# Side chains at the interface of a minibinder and a bacterial nucleotidyltransferase domain

The target was a bacterial polymerase beta nucleotidyltransferase domain-containing protein: MIDIINRTLADFPEVRFCTLFGSAAQGRLTAHSDIDIAVAAQRKLTPEYKVRLSHTLSSALKREVDLVDLQEVSGLILEQALCKAVIVKNDDHELYARLLKRLWYNQSDMMPYVKQILEQRSSNWLQ

The starting design was a helical minibinder of 63 residues: PPLVSPVIQRALDRWVAAREAGDDEAADDALGQILAAIIEEHRPESPQHVLSILRRVFERVMQ

Predicted complex (target, then binder):
């Protein structure tokens, strides 16, 4: 599956980051399950580009593909597609870092811990 | 790889300067650069691993 996705993505070079999430990532695929695939480029994909990519992936995998553009989503979907997912392609570490940063700014997860540590080490910055 | 490489140190220095100047946009950009360098150099296995390394980097440099 991962090899097929990566071979398909070779024709879509704007896609620099790709994950597999949902039932496929959890090992719960059934014969009728859609495949949840998330992708990211430097900017949002056009609707035409997404349709072409979704059709090409679906044809290659011989299954329906639910395609998500990581630049378009937030909240639970972004968390599922980024954190509870299998990374299929990561050709742009800066892009991945920006996606993680956006996820964590919308959560009270790890940034409060970093802020607390900085406050303990250098009170002059926070006065 | 070293916890705080020269690349990470330079990005962290920019973060500190931006925070001291109250430039939230520059601080945000520098944080992104720190994260990208961690991902490139440490090859973390998960988002949780990235955050663990980030915490250690800030703790080491801010002593």
């Amino acid at each position: 599956m991962i090899d097929i996705i990566n071979r398909t993505l070779a024709d879509f070079p704007e896609v620099r980051f790709c994950t597999l999430f949902g039932s496929a990532a959890q090992g719960r695929l059934t014969a009728h399950s859609d495949i949840d695939i998330a992708v990211a480029a430097q900017r949002k994909l056009t609707p035409e580009y997404k349709v072409r990519l979704s059709h090409t992936l679906s044809s290659a995998l011989k299954r329906e593909v639910d395609l998500v553009d990581l630049q378009e989503v937030s909240g639970l979907i972004l968390e599922q597609a980024l954190c509870k997912a299998v990374i299929v392609k990561n050709d742009d570490h800066e892009l991945y870092a920006r996606l993680l940063k956006r996820l964590w700014y919308n959560q009270s997860d790890m940034m409060p811990y970093v802020k607390q540590i900085l406050e303990q080490r250098s009170s002059n910055w926070l006065q | 790889p070293p916890l705080v490489s020269p690349v990470i140190q330079r990005a962290l220095d920019r973060w500190v300067a931006a925070r001291e100047a109250g430039d939230d946009e520059a601080a945000d950009d520098a944080l992104g650069q720190i994260l990208a360098a961690i991902i490139e150099e440490h090859r973390p296995e998960s988002p949780q691993h990235v955050l663990s390394i980030l915490r250690r980097v800030f703790e080491r440099v801010m002593q």

The site was mostly helical. It included the target's Leu82 and Cys83 and a stretch from His93 to Gln107, where Tyr96, Ala97, Leu100 and Trp104 offered nonpolar surface among polar neighbours. The binder laid its second and third helices against this patch, while its first helix reached the target's Leu118 and Trp125.

All structures here were generated by a model, and all effects on binding were predicted from them rather than measured. Each variant was compared with the parent sequence, meaning the best design up to that point.

## The start of helix 3 and the flank of helix 1

The first mutation, Q48P, ranked far higher than the starting design. Near the beginning of binder helix 3, Gln48 had lacked a consistent partner, whereas proline rested on the target's Cys83. The binder also shifted, bringing its Pro47 against the target's Leu82 and Tyr96 and its Leu31 against Trp104, while some other helix 2 contacts were lost. Proline often suits the first turn of a helix, and its rigid ring may have helped seat this end. This variant became the parent sequence.

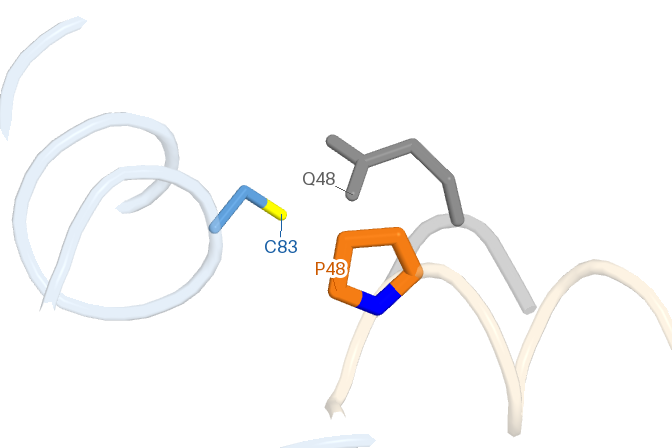
Q48P beside target Cys83, with the old side chain in gray, the new one in orange and the target in blue. These views use one predicted model apiece and draw its polar contacts as dashes; only those that persist from model to model count as bonds in the text.

At the same position, P48L was strongly disfavored by the calculation. Proline had lain against the target's Cys83, but with leucine the binder could not be placed reliably. Being nonpolar was apparently not enough, which pointed to proline's shape or backbone restraint. Pro48 stayed.

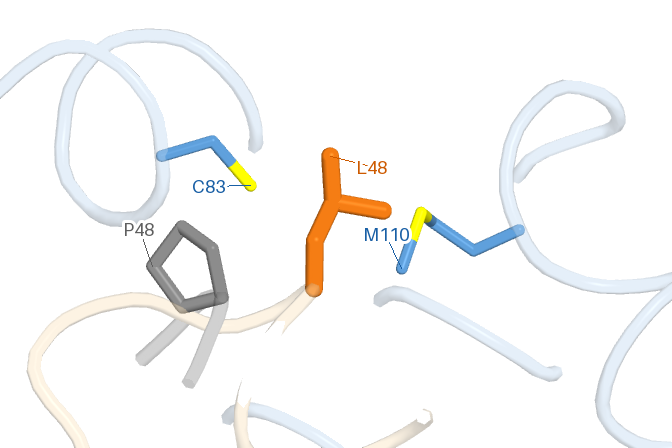
P48L with target Cys83 and Met110.

One turn along helix 3, L51K ranked lower. Leucine had contacted the target's Leu103 and Trp104. Lysine kept Trp104, reached Met110 and formed a salt bridge with Asp109, but the binder moved, pulling its Leu31 off the target's Trp104 and Tyr105 and its Pro47 off Leu82. The new charge pair seemingly did not repay the altered packing.

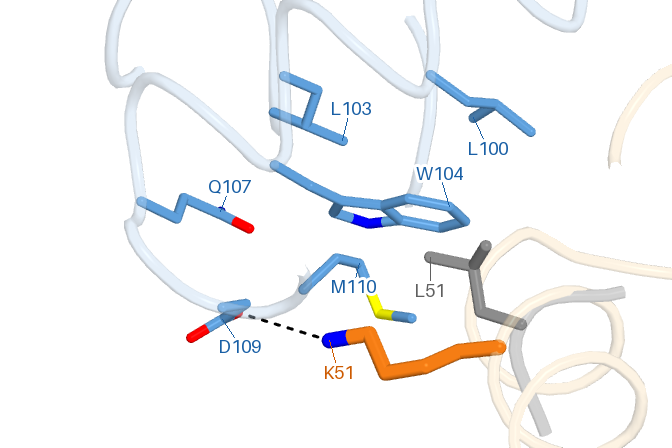
L51K among target Leu103, Trp104, Asp109 and Met110.

A variant combining Q9M, S46W and E59Y was expected to be a much weaker binder. Unlike the glutamine it replaced, Met9 in helix 1 engaged the target's Ile117, Leu118 and Arg121. Neither Trp46 in the binder's loop nor Tyr59 in helix 3 found a lasting partner. As the pose changed, helix 1 gained further contacts while Pro47 left the target's Leu82 and Leu100. That may have been a poor trade, though no single mutation could be blamed.

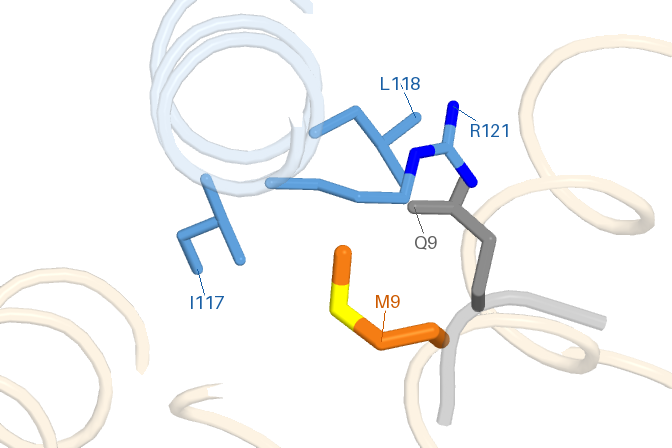
Q9M near target Ile117, Leu118 and Arg121, with the old binder overlaid on the new pose.

Back in helix 3, L51R ranked far lower. In place of leucine's fit against the target's Leu103 and Trp104, there was no dependable arrangement to inspect. Together with the lysine variant, this suggested that long, positively charged side chains suited this nonpolar spot poorly.

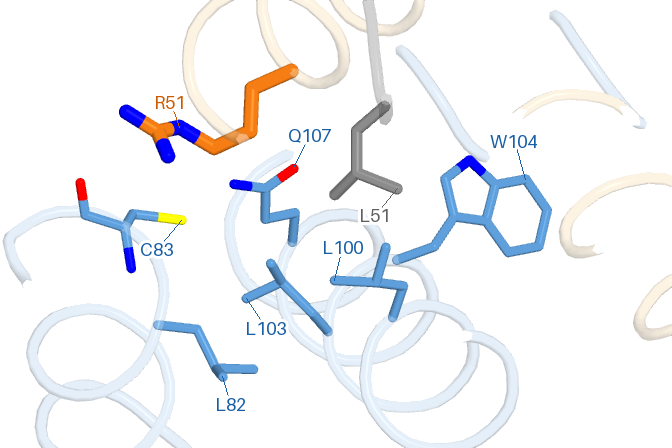
L51R overlaid on the parent's pose, near target Leu100, Leu103, Trp104 and Gln107.

## The central faces of helices 2 and 3

The calculation heavily disfavored L35Q. In the middle of binder helix 2, Leu35 had leaned on the target's Leu100 and Lys101, and the glutamine variant gave no convincing complex. An amide needs hydrogen-bond partners, which a leucine and the hydrocarbon stem of a lysine probably could not supply.

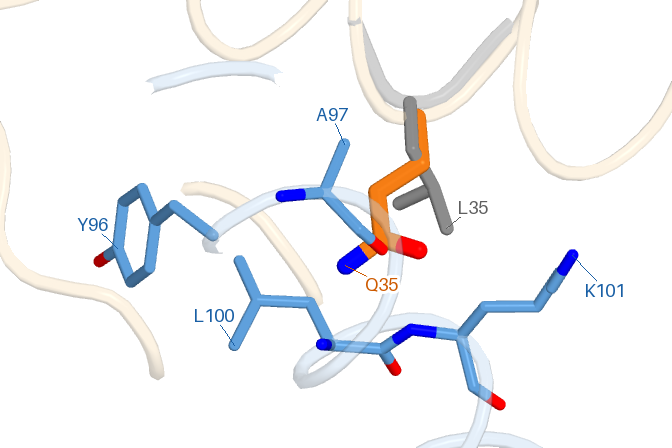
L35Q overlaid on the parent's pose, near target Tyr96, Ala97, Leu100 and Lys101.

With I39N, a turn further along helix 2, the design was expected to be a far weaker binder. Isoleucine had covered the target's Tyr96 and Ala97, while asparagine left the binder's position uncertain. The likely cost was again a polar amide facing nonpolar surface.

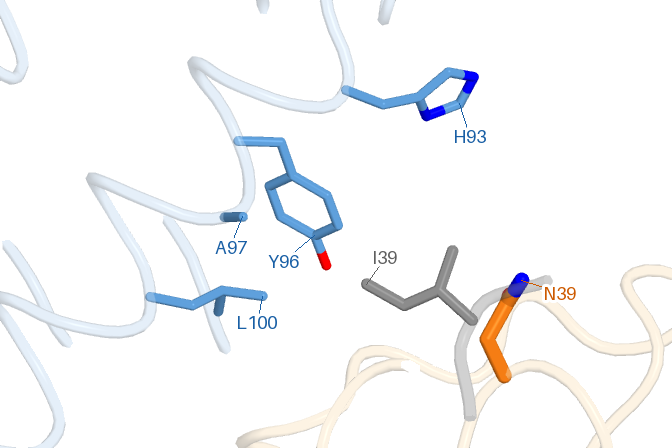
I39N with target His93, Tyr96, Ala97 and Leu100.

The mutation L35M ranked far below the parent sequence. Methionine still touched the target's Leu100, but it exchanged Lys101 for Ala97. That small change did not readily explain so large a drop. One possibility was that the position preferred a compact, branched side chain to a long, flexible one.

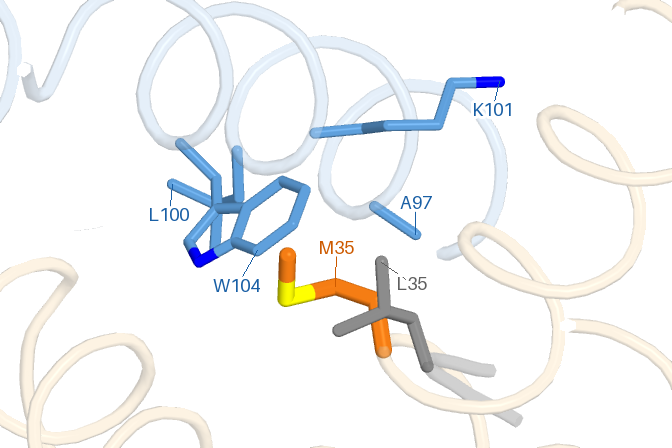
L35M with target Ala97, Leu100, Lys101 and Trp104.

Together, Q9F, L51K and R55E were strongly disfavored. Of the three original binder residues, only Leu51 had held steady contacts in the parent sequence, with the target's Leu103 and Trp104. The variant had no trustworthy pose. L51K had already ranked lower alone and plausibly contributed, but the roles of the other two mutations could not be separated.

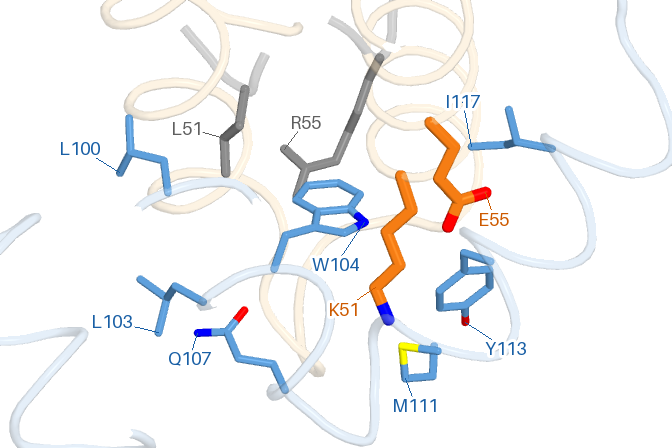
R55E and L51K with target residues including Leu103, Trp104, Tyr113 and Ile117.

## The rim of the site

Near the end of helix 3, V61W ranked lower. Valine had only grazed the target's Arg121, and tryptophan settled against it. Aromatic rings often pair well with arginine, so the contacts left this result unexplained. The parent sequence still carried only Q48P.

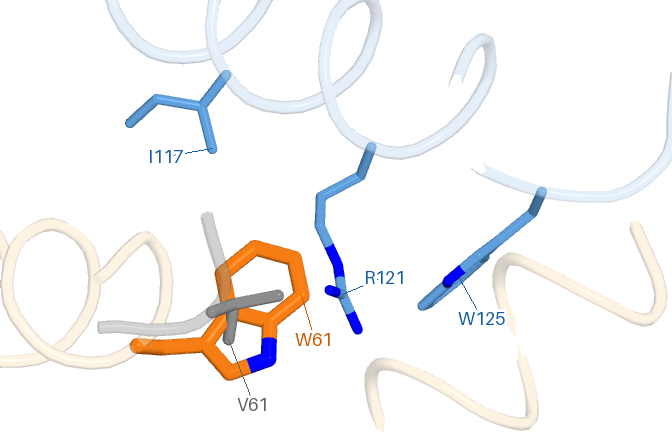
V61W with target Ile117, Arg121 and Trp125.

In helix 2, A36Y was expected to give a much stronger binder. Alanine had scarcely reached the target's Ala97, whereas tyrosine extended over His93 and Glu94. Its ring probably covered surface that a methyl group left open, with a hydroxyl compatible with this polar edge. Tyr36 joined Pro48 in the parent sequence.

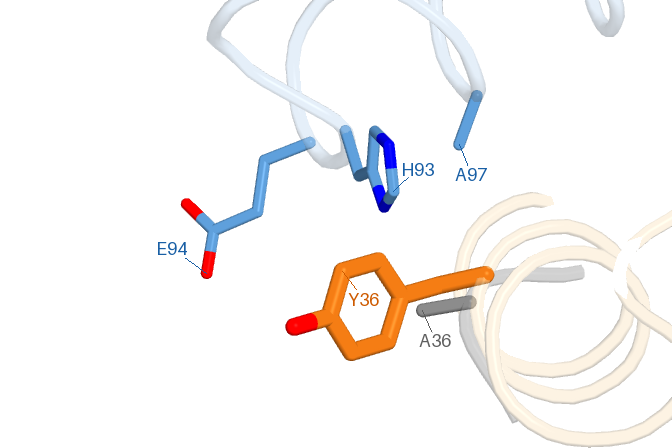
A36Y with target His93, Glu94 and Ala97.

Over in helix 1, W15F left the ranking about the same. Tryptophan had touched the target's Val114, and phenylalanine touched Leu118 instead. One nonpolar contact appeared to substitute for another, and Trp15 was retained.

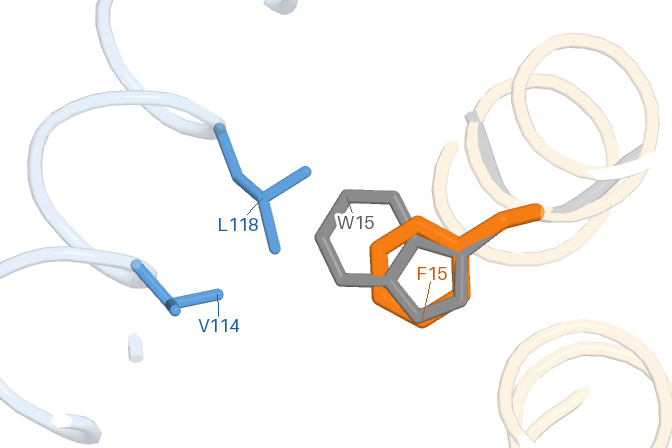
W15F with target Val114 and Leu118.

## Around the target's Leu100 and Trp104

The L54Y variant ranked far lower. Leu54 in binder helix 3 had sat against the target's Trp104, and with tyrosine no reliable complex emerged. The larger ring may have crowded this spot, or its hydroxyl may have been buried without a partner.

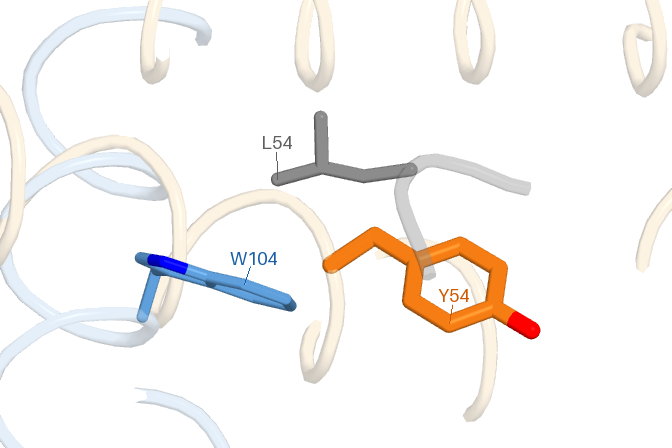
L54Y overlaid on the parent's pose, beside target Trp104.

The combination of L35I, V50A and F58L was favored by the calculation. Ile35 in helix 2 kept the target's Leu100 and Lys101 and added Ala97. In helix 3, Ala50 largely withdrew from valine's contact with Leu100, and Leu58 met Trp104 as phenylalanine had. The binder's Ile39 and Leu51 now also reached Leu100, and its Tyr36 reached Ala97. Smaller side chains may have let the helices settle closer, but the gain could only be assigned to the set. All three mutations entered the parent sequence.

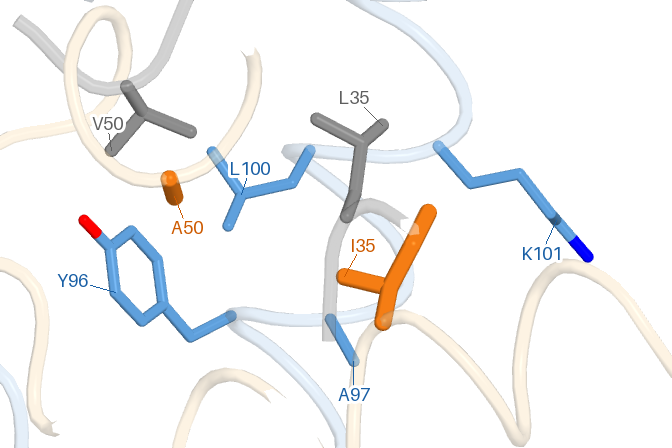
L35I and V50A with target Tyr96, Ala97, Leu100 and Lys101.

## From the outer helix positions to the Leu82 patch

W15Y ranked roughly level with this new parent sequence. Here neither tryptophan nor tyrosine at this helix 1 position made a persistent contact with the target, which fitted the neutral result. The mutation was not kept.

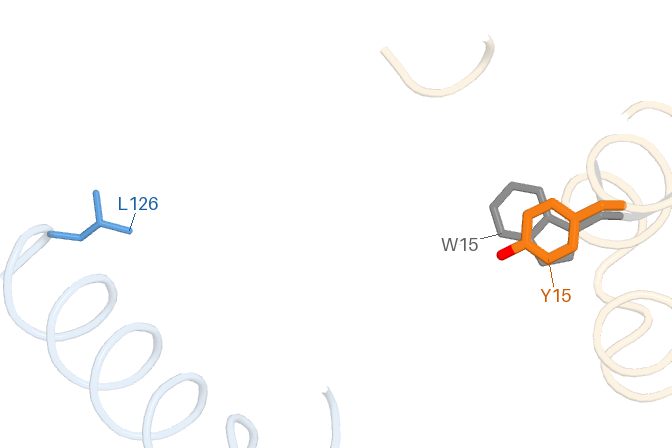
W15Y with target Leu126.

With R19Y, I35E and M62L together, the design was expected to be a much weaker binder. The pose shifted, and two previously unengaged binder positions found partners: Tyr19 in helix 1 met the target's Leu118, and Leu62 in helix 3 met Ile117. Glu35 stayed on the target's Ala97 and Leu100 but lost Lys101. A charge against that nonpolar surface was a likely cost, consistent with L35Q, although I35E was never tested alone.

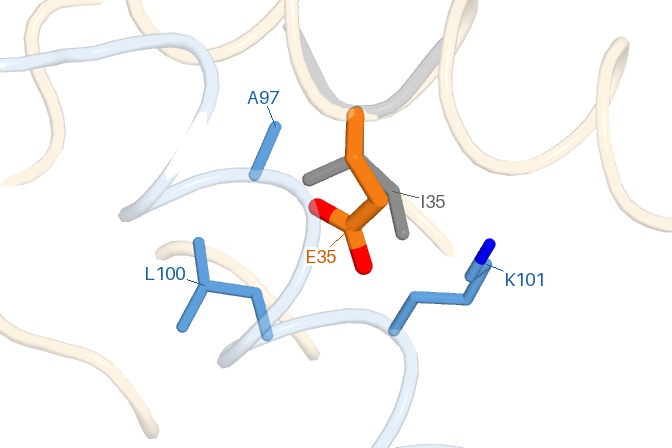
I35E near target Ala97, Leu100 and Lys101, with the old binder overlaid on the new pose.

At the tip of helix 3, M62S was neither favored nor disfavored. Methionine had no regular contact with the target in the parent sequence, and serine made none either, so there was presumably little to lose. Met62 remained.

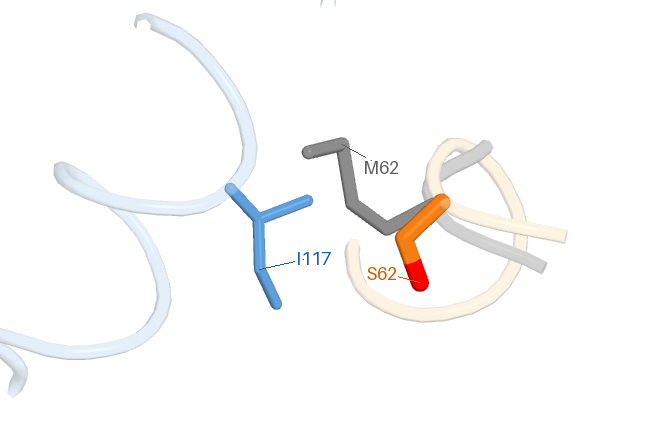
M62S near target Ile117, with the old binder overlaid on the new pose.

At the other end of that helix, P47F ranked lower. Phenylalanine kept proline's partners on the target, Leu82, Tyr96 and Leu100, and added Phe17, Ile87, Leu99 and Leu103. The backbone of the binder's Pro44 gained a hydrogen bond to Tyr96, while its Ile39 lost Leu100. The broader contact did not account for the decline, which might have reflected crowding or the loss of proline at the helix start. Pro47 was kept.

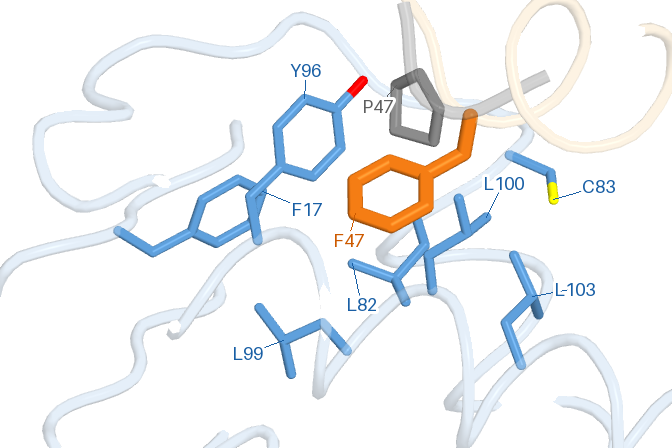
P47F among target Phe17, Leu82, Tyr96, Leu99, Leu100 and Leu103.

## The whole interface

The best design carried L35I, A36Y, Q48P, V50A and F58L, had a confidently predicted interface and ranked far higher than the start: PPLVSPVIQRALDRWVAAREAGDDEAADDALGQIIYAIIEEHRPESPPHALSILRRVLERVMQ

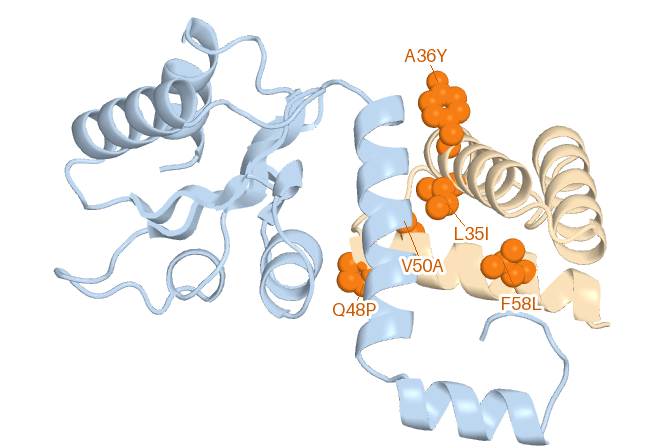
The final complex, with the target in pale blue, the binder in pale orange and side chains that differ from the start as orange spheres.

The predictions favored a compact nonpolar face on binder helices 2 and 3. On helix 2, that meant branched aliphatic side chains at positions 35 and 39, over the target's Tyr96, Ala97 and Leu100, and tyrosine at position 36 beside His93 and Glu94. Around them, the binder's Asp28 and Leu31 met the target's Lys101 and Tyr105, and its Glu40 hydrogen-bonded to His93, although these positions were never varied.

On helix 3, the calculation preferred prolines at positions 47 and 48, against the target's Leu82 and Cys83, and leucines at 51 and 54, against Trp104. The binder's Ala50 and Leu58 were supported only in combination with Ile35, while positions 15 and 62 tolerated the single mutations tried.

The predictions argued against polar or charged side chains at binder positions 35, 39 and 51, and against methionine at 35, leucine at 48 and the aromatic replacements tried at 47, 54 and 61. Variants that gained outlying contacts while disturbing the central patch were expected to be weaker binders.